# Mutating a minibinder against a DUF2017 family protein

A surface that mixes greasy side chains with charged ones poses a chemical problem: a binder must cover the first kind without stranding the second away from water. The site on this DUF2017 family protein, from an Actinomycetes bacterium, was such a surface, largely helical, with leucines among acidic and basic residues. All structures and binding effects here were predicted, not measured, and may be mistaken.

Target sequence: MPGPFRRRKGKFTVSLGTGERELLAELCRQSRELIEDEDPSSDPSIARLFPAAYKDDPLRSLEFETNLGDSPRGGKLAAIDTLERTVESSELTEEELLTWMGAVNDFRLLLGTRIDIKEESAESDYPEGDPNHDSFQVYVYLTWLQDRMLRALGEPGVPGSVGGGR

Starting 71-residue minibinder: SYREFLTEIVEQIKGQNIKDPSEAVSLVKHVLKQFLKFDDFDDDDDFYFAYDALDYFFFRLIIILYRLFFL

A model of the two together, with the target as the first chain:
């Protein structure tokens, strides 16, 4: 069965159901509210999004080279805006897919931090009735979605690219 | 240092003439494992803490490298 993201002619087709798209839009709204209204240094989940908590973030210099001058908070809000604007699309550009991947990665970090996710965490740790049951289900879904987007990026069709075989 | 880590990844992608994003993903995973020095990380609790941060760092890095080399 084809996955929810497929490379086609330099773009990506998106096959998500209405419920999945509504979930992503709601995550955009919730995450924007947290990022706009919170001091990163006062909330552990927000602090992990902004490398100031790690002092010498090695990716910041490289991100600056690729994103040109966006503030860390502004860059994340712009990504959320793009995802929300494109959440109903049946097709994404490469840049839009990369933006989706970044936003979903941030949603996973925010959510995982709040429910204290660990590698050994399993569905049985978050049974129905647990206040974090629904959040854990969303976390599992976002993890799957992230993997599908990464796999789609690895499909042949990048300009100047040839399949490496295998 | 993190700067040395990023420099090594960029140089290996260039030096191996990697044109396939899936090969770049595999390279990043390999170098990241070596950078974190997993020799004494058999303690699952220590690795789980690093694993969560590592997962986030990994996807950030992949997105950045994709933009640098393939977009």
């Amino acid at each position: 069965m084809p996955g929810p993201f497929r490379r086609r002619k330099g773009k990506f087709t998106v096959s998500l159901g209405t419920g999945e798209r509504e979930l992503l839009a709601e995550l955009c709204r919730q995450s924007r509210e947290l990022i706009e209204d919170e001091d990163p240094s006062s909330d552990p989940s927000i602090a992990r999004l902004f490398p100031a908590a790690y002092k010498d973030d090695p990716l910041r210099s490289l991100e600056f080279e690729t994103n040109l001058g966006d503030s860390p908070r502004g860059g994340k809000l712009a990504a959320i805006d793009t995802l929300e604007r494109t959440v109903e699309s049946s097709e994404l550009t490469e840049e839009e897919l990369l933006t989706w991947m970044g936003a979903v990665n941030d949603f996973r970090l925010l959510l995982g931090t709040r429910i204290d996710i660990k590698e050994e965490s399993a569905e049985s740790d978050y049974p129905e009735g647990d206040p974090n049951h629904d959040s854990f289900q969303v976390y599992v879904y976002l993890t799957w979605l992230q993997d599908r987007m990464l796999r789609a990026l690895g499909e042949p069709g990048v300009p100047g690219s040839v399949g490496g075989g295998r | 240092s993190y700067r040395e880590f990023l420099t090594e990844i960029v140089e290996q992608i260039k030096g191996q003439n990697i044109k396939d994003p899936s090969e770049a993903v595999s390279l990043v995973k390999h170098v990241l494992k070596q950078f974190l020095k997993f020799d004494d990380f058999d303690d699952d609790d220590d690795f789980y803490f690093a694993y969560d941060a590592l997962d986030y760092f990994f996807f950030r890095l992949i997105i950045i490298l994709y933009r640098l080399f393939f977009l």

Each design was made from the best one so far, the parent, and compared with it. Mutations always refer to the binder.

Design 1 had lysine in place of Tyr66, in the third helix, and predicted binding was weaker. The tyrosine had hydrogen-bonded to target Arg7 and Glu94 and rested against Leu98 and Leu153. No reliable pose emerged for the variant, but a flexible, charged chain was probably a poor substitute for a ring covering leucines.

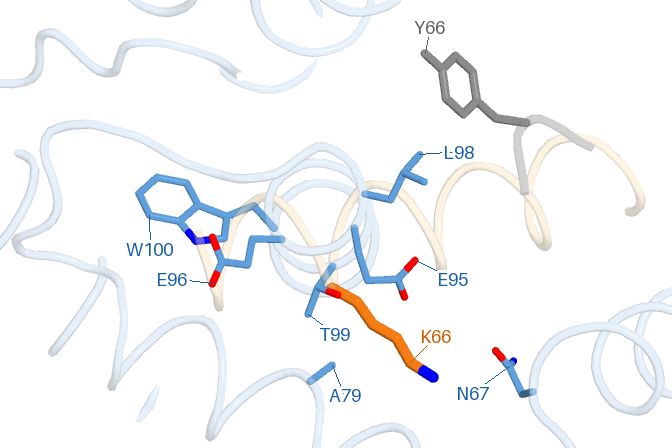
Lysine (orange) in place of Tyr66 (gray), overlaid on the parent's pose, with target residues in blue, including Glu95 and Leu98. Each close-up shows one of several predicted models, with close polar atoms joined by dashes; the text goes by what most predictions agree on, which may be fewer bonds.

Design 2 combined glycine in place of Ala50, arginine in place of Asp52, valine in place of Phe59 and phenylalanine in place of Ile64. Predicted binding was stronger, and this became the parent. As the binder shifted, Val59 kept target Asn105 and Gln146 but lost Leu150, while Phe64 only grazed Thr66, abandoning Leu59, Leu62 and Glu63. Loop position 52 lost its salt bridge to target Arg48, and position 50 made no steady contact before or after. These losses did not explain the gain.

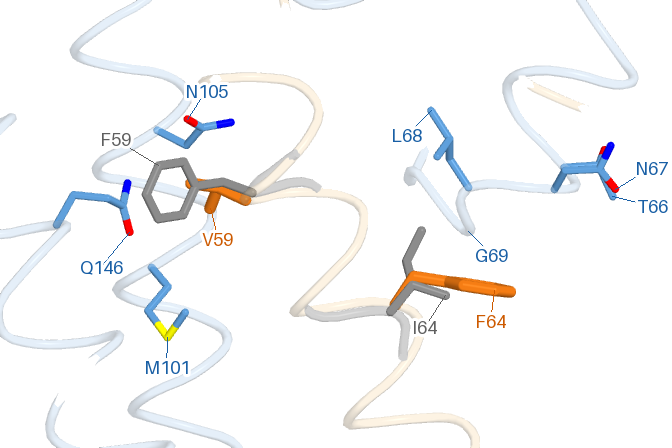
Valine in place of Phe59 and phenylalanine in place of Ile64, with target Thr66, Asn105 and Gln146.

Design 3 put aspartate in place of Tyr56, alanine in place of Arg60, valine in place of Ile63 and tyrosine in place of Phe64. These third-helix mutations were predicted to weaken binding and gave no dependable pose. Tyr56 had packed against target Asn105, Arg108 and Leu109 and hydrogen-bonded to Tyr139, while Ile63 had covered Leu98 and Met101. Shrinking both may have outweighed any benefit of removing Arg60's positive charge from beside target Lys76.

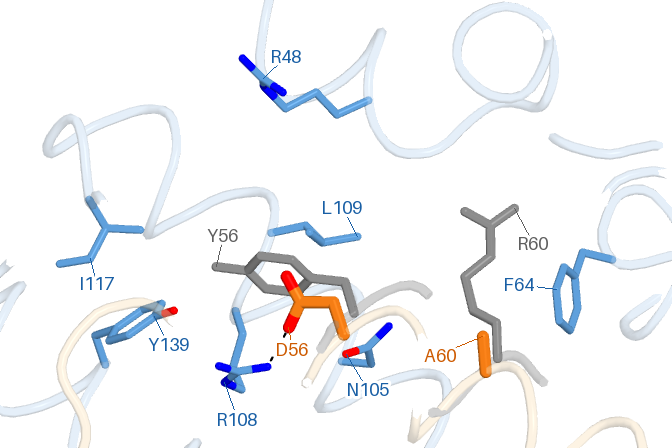
Aspartate in place of Tyr56 and alanine in place of Arg60, with target Asn105, Arg108, Leu109 and Tyr139.

Design 4 carried isoleucine in place of Val25, arginine in place of Tyr56, and tyrosine in place of both Phe57 and Arg67. Predicted binding was weaker, with the pose uncertain. Val25 and Phe57 had made little or no contact, so likelier causes were losing Tyr56's ring or Arg67's salt bridge to target Glu95.

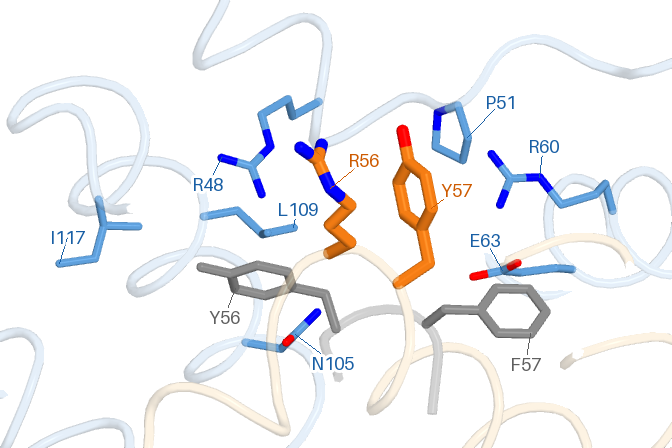
Arginine in place of Tyr56 and tyrosine in place of Phe57, with target Arg48, Glu63, Asn105 and Leu109.

Design 5 had leucine in place of Asp46, tyrosine in place of Arg52, glutamate in place of Arg60 and histidine in place of Leu61. The set was predicted to weaken binding greatly, and no pose was trustworthy. Only Arg60 had steadily approached the target, near the like-charged Lys76, so the old contacts offered no explanation.

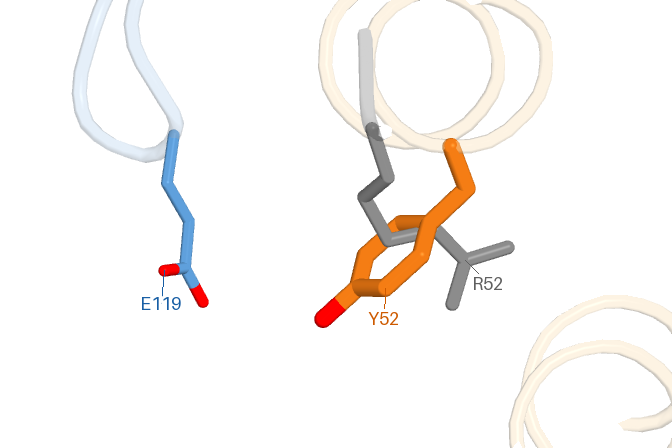
Tyrosine in place of Arg52, with target Glu119.

Design 6 brought glutamate in place of Leu6, arginine in place of Gly15, isoleucine in place of Pro21 and phenylalanine in place of Arg60. Stronger predicted binding made it the new parent. In a shifted pose, Phe60 packed against target Leu62, Gly102 and Asn105, plausibly trading repulsion from Lys76 for buried surface. In the second helix, Ile21 reached target Leu153 and Ser22 hydrogen-bonded to the backbone of Gly154. Positions 6 and 15 still made no steady contact, though no mutation could be credited alone.

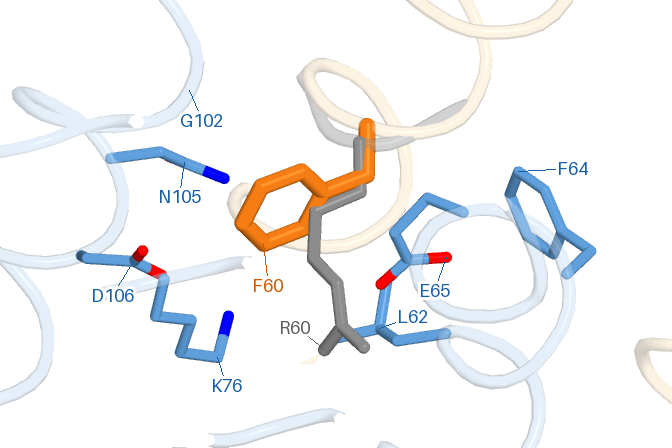
Phenylalanine in place of Arg60, with target Leu62, Lys76, Gly102 and Asn105.

Design 7 had only aspartate in place of Tyr56, and predicted binding was much weaker. No convincing pose remained. A short carboxylate presumably could neither cover target Leu109 nor reach Tyr139 as the tyrosine had.

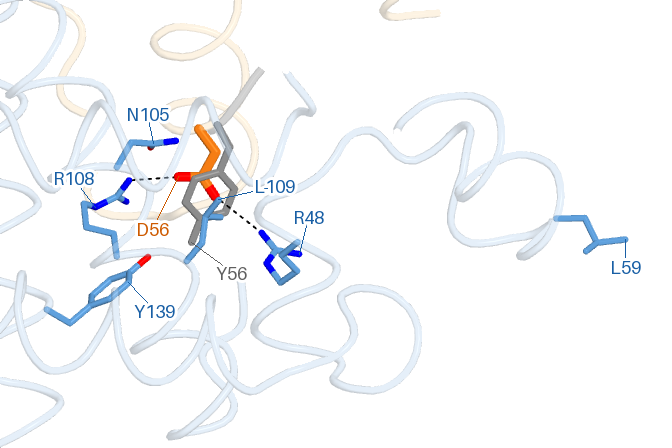
Aspartate in place of Tyr56, with target Asn105, Arg108, Leu109 and Tyr139.

Design 8 used valine in place of Asp46, lysine in place of both Tyr51 and Arg52, and histidine in place of Val59. Predicted binding was far weaker, leaving the pose unresolved. In the parent, Tyr51 lay against target Ile117 and Lys118, and Arg52 paired with Glu119. Lysine at 51 may have been repelled by Lys118, or histidine may have fitted poorly against target Asn105 and Gln146.

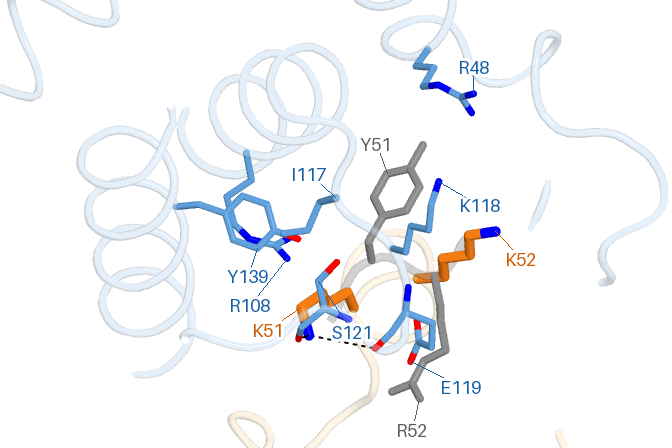
Lysine in place of Tyr51 and Arg52, with target Ile117, Lys118 and Glu119.

Design 9 placed tyrosine in place of Lys19, asparagine in place of Asp20, phenylalanine in place of Tyr51 and leucine in place of Arg67. Together they were predicted to weaken binding sharply, and no credible pose was found. Positions 19 and 20 had lacked steady contacts and position 51 kept its ring, so suspicion fell on Leu67, which could not form a salt bridge with target Glu95.

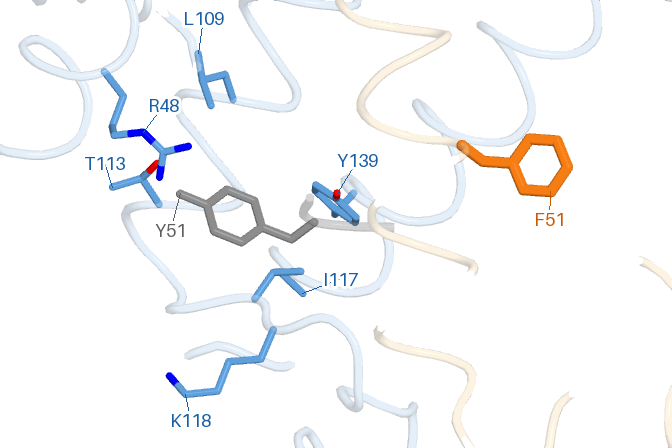
Phenylalanine in place of Tyr51, overlaid on the parent's pose, with target Ile117, Lys118 and Tyr139.

Design 10 had aspartate in place of Glu6, isoleucine in place of Phe49, and lysine in place of both Leu61 and Arg67. Much weaker predicted binding followed, without a reliable pose. Lysine preserved the charge that had paired with target Glu95, Phe49 had only brushed Arg108 and Thr143, and the other two had no steady partners. The contacts left the size of this loss unexplained.

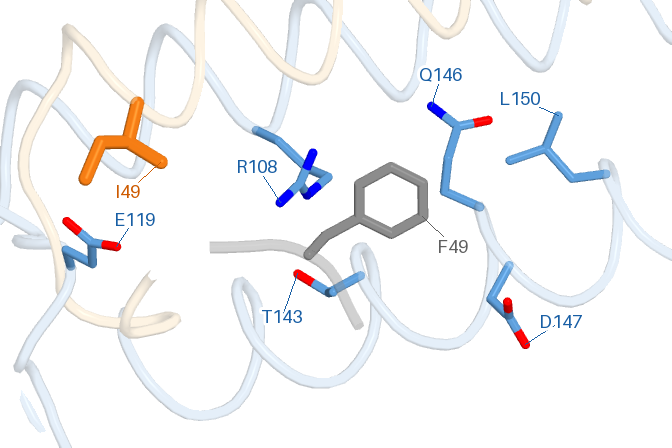
Isoleucine in place of Phe49, overlaid on the parent's pose, with target Arg108, Thr143 and Leu150.

Design 11 combined glutamate in place of Arg3, methionine in place of Leu61, tyrosine in place of Arg67 and arginine in place of Leu71. Predicted binding was weaker. The binder adopted a different pose, with Met61 against target Leu150 and the other three positions out of steady contact. Losing Arg67's pairing with target Glu95 and Leu71's packing on Glu94 may have released the binder's C-terminal end.

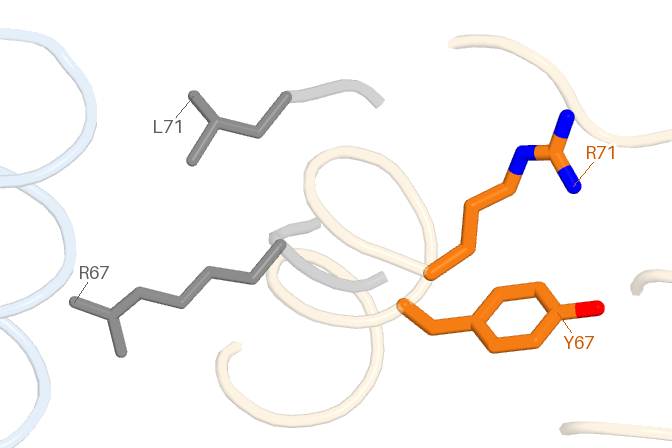
Tyrosine in place of Arg67 and arginine in place of Leu71, with the parent overlaid on the new pose and no target residue near enough to draw.

Design 12 put glutamate in place of Asp46, methionine in place of Phe49, and leucine in place of both Tyr51 and Tyr56. This was predicted to weaken binding severely, and the pose was undetermined. Three rings disappeared at once. Leucine remained greasy but could not reproduce Tyr56's hydrogen bond to target Tyr139, one possible cause.

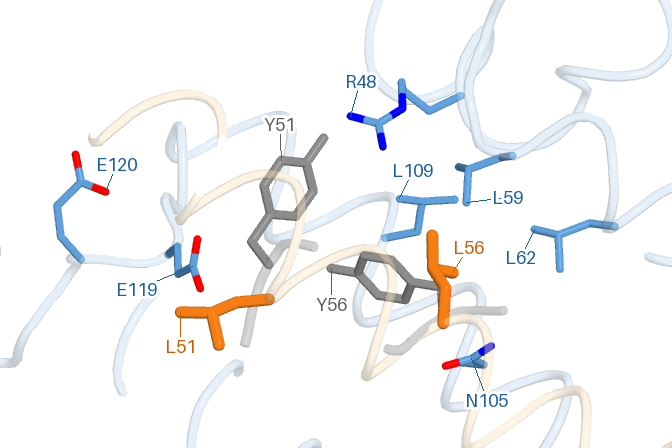
Leucine in place of Tyr56 and Tyr51, overlaid on the parent's pose, with target Asn105, Leu109 and Glu119.

Design 13 carried glutamine in place of Glu6, asparagine in place of Ser22, valine in place of Tyr51 and histidine in place of Arg52. Predicted binding was essentially unchanged, and the parent stayed. Val51 and His52 still touched the target's Lys118–Glu119 loop, but the salt bridge to Glu119 went, as did hydrogen bonds from binder positions 22 and 66. The shifted pose perhaps compensated, pairing binder Asp55 with target Arg108 and binder Arg67 with target Thr99.

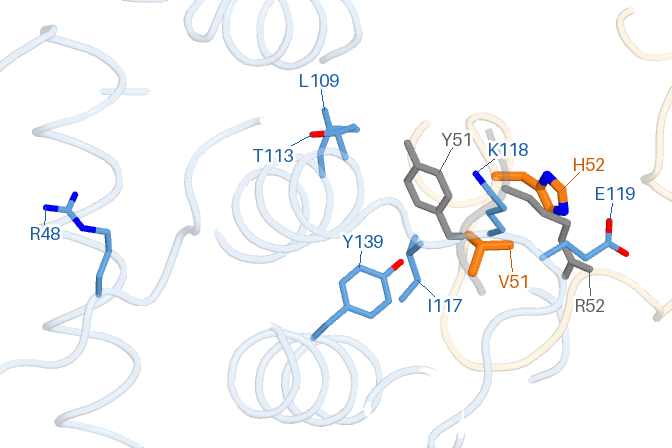
Valine in place of Tyr51 and histidine in place of Arg52, with target Ile117, Lys118 and Glu119.

Design 14 had leucine in place of each of Ile21, Arg52 and Val59, and valine in place of Ile63. Predicted binding was far weaker, with no dependable pose. Arg52's salt bridge to target Glu119 was forfeited, but design 13 had tolerated that. Reshaping the side chains against target Leu153, Asn105, Leu98 and Met101 may have mattered more, since similar greasiness does not guarantee a similar fit.

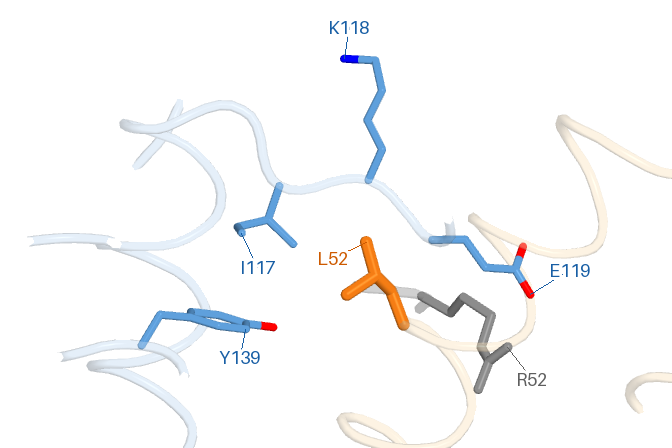
Leucine in place of Arg52, overlaid on the parent's pose, with target Lys118 and Glu119.

Design 15 had just lysine in place of Leu71, the last residue. It was predicted to strengthen binding and became the parent. Leucine had leaned on target Glu94, whereas lysine formed a salt bridge with Glu95, a likely better match for this acidic patch. The binder also shifted, pressing its second helix against target Glu94, Leu153 and Gly154 while giving up some third-helix packing. Arginine here had found no partner in design 11, though alongside three other mutations.

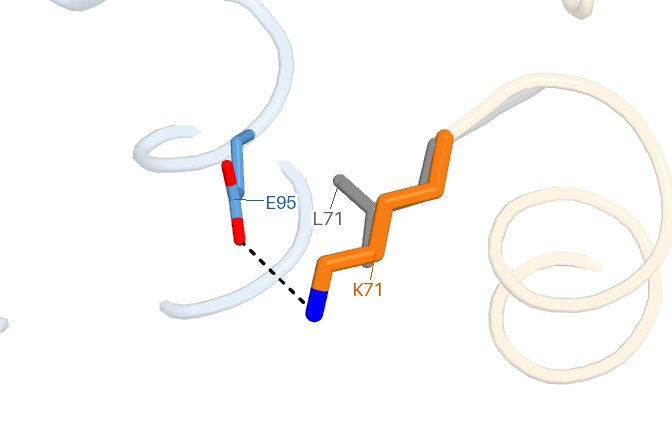
Lysine in place of Leu71, with the parent overlaid on the new pose, beside target Glu95.

Design 16 used lysine in place of both Asp20 and Phe49, alanine in place of Phe60 and tyrosine in place of Phe64. Predicted binding was much weaker. In this parent, Phe49 spread across target Arg108, Thr143, Gln146, Asp147 and Leu150, Phe60 covered Leu59, Leu62, Asn105 and Leu109, and Phe64 met Glu65 and Thr66. After a shift, Lys49 merely grazed target Glu119, Ala60 barely reached Asn105, and Tyr64 and Lys20 had no steady contact. Lost aromatic packing was the probable cause.

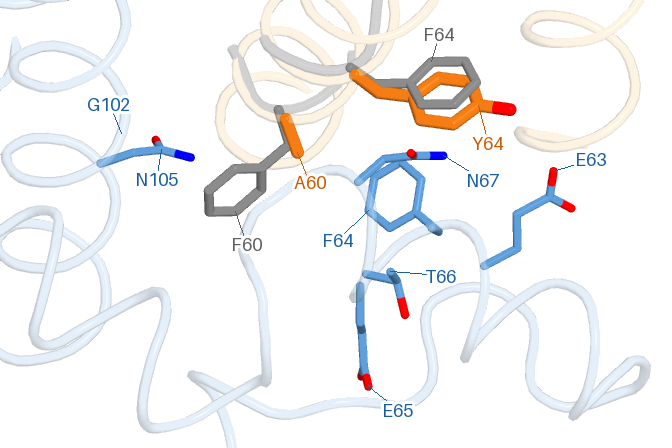
Alanine in place of Phe60 and tyrosine in place of Phe64, with target Glu65, Thr66 and Asn105.

Design 17 again had only aspartate in place of Tyr56, now in the newer parent, and predicted binding was weaker. Asp56 formed salt bridges with target Arg48 and Arg108 but lost the contacts with Asn105, Leu109 and Tyr139. As the pose shifted, binder Phe47 gained packing while Phe49 lost much of its own. The new ion pairs apparently did not repay these losses.

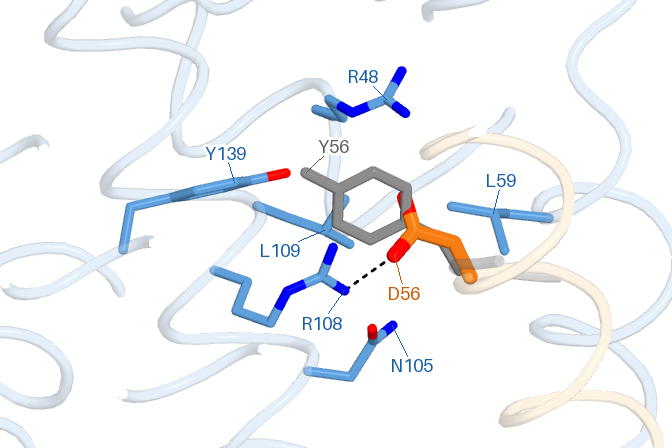
Aspartate in place of Tyr56, with target Arg48, Arg108, Leu109 and Tyr139.

Design 15 was the best overall, carrying the mutations of designs 2, 6 and 15. Its predicted binding was far stronger than the starting design's, and its interface was modelled with confidence.

Final sequence: SYREFETEIVEQIKRQNIKDISEAVSLVKHVLKQFLKFDDFDDDDDFYFGYRALDYFFVFLIIFLYRLFFK

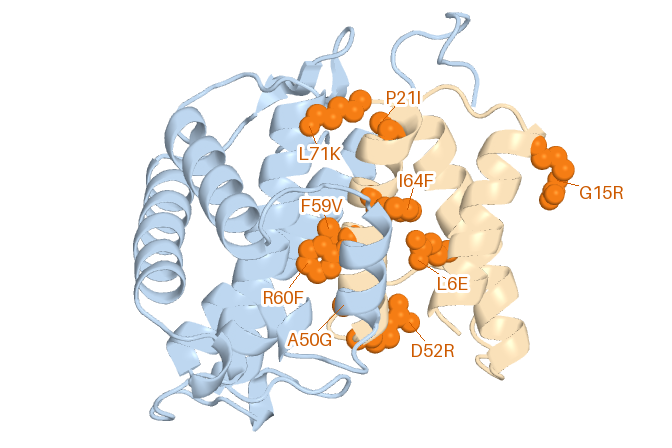
The final complex, with the target pale blue, the binder pale orange and side chains that differ from the start as orange spheres.

The predictions favored an aromatic core with complementary charge at its edge. Single mutations gave the clearest evidence: tyrosine at binder position 56, against target Arg108, Leu109 and Tyr139; tyrosine at 66, by target Glu94 and Leu98; and lysine at 71, facing target Glu95. Grouped mutations pointed, less certainly, to phenylalanine at 60 over the target's leucines, phenylalanine at 49 reaching target Leu150, isoleucine at 21 against target Leu153, and a compact valine at 59. Positions 51 and 52 allowed some variation.

The predictions disfavored charged replacements for the rings at 56 and 66, even where salt bridges were available. Every design that replaced Arg67 or shortened Ile63 also had weaker predicted binding, although neither change was tested alone.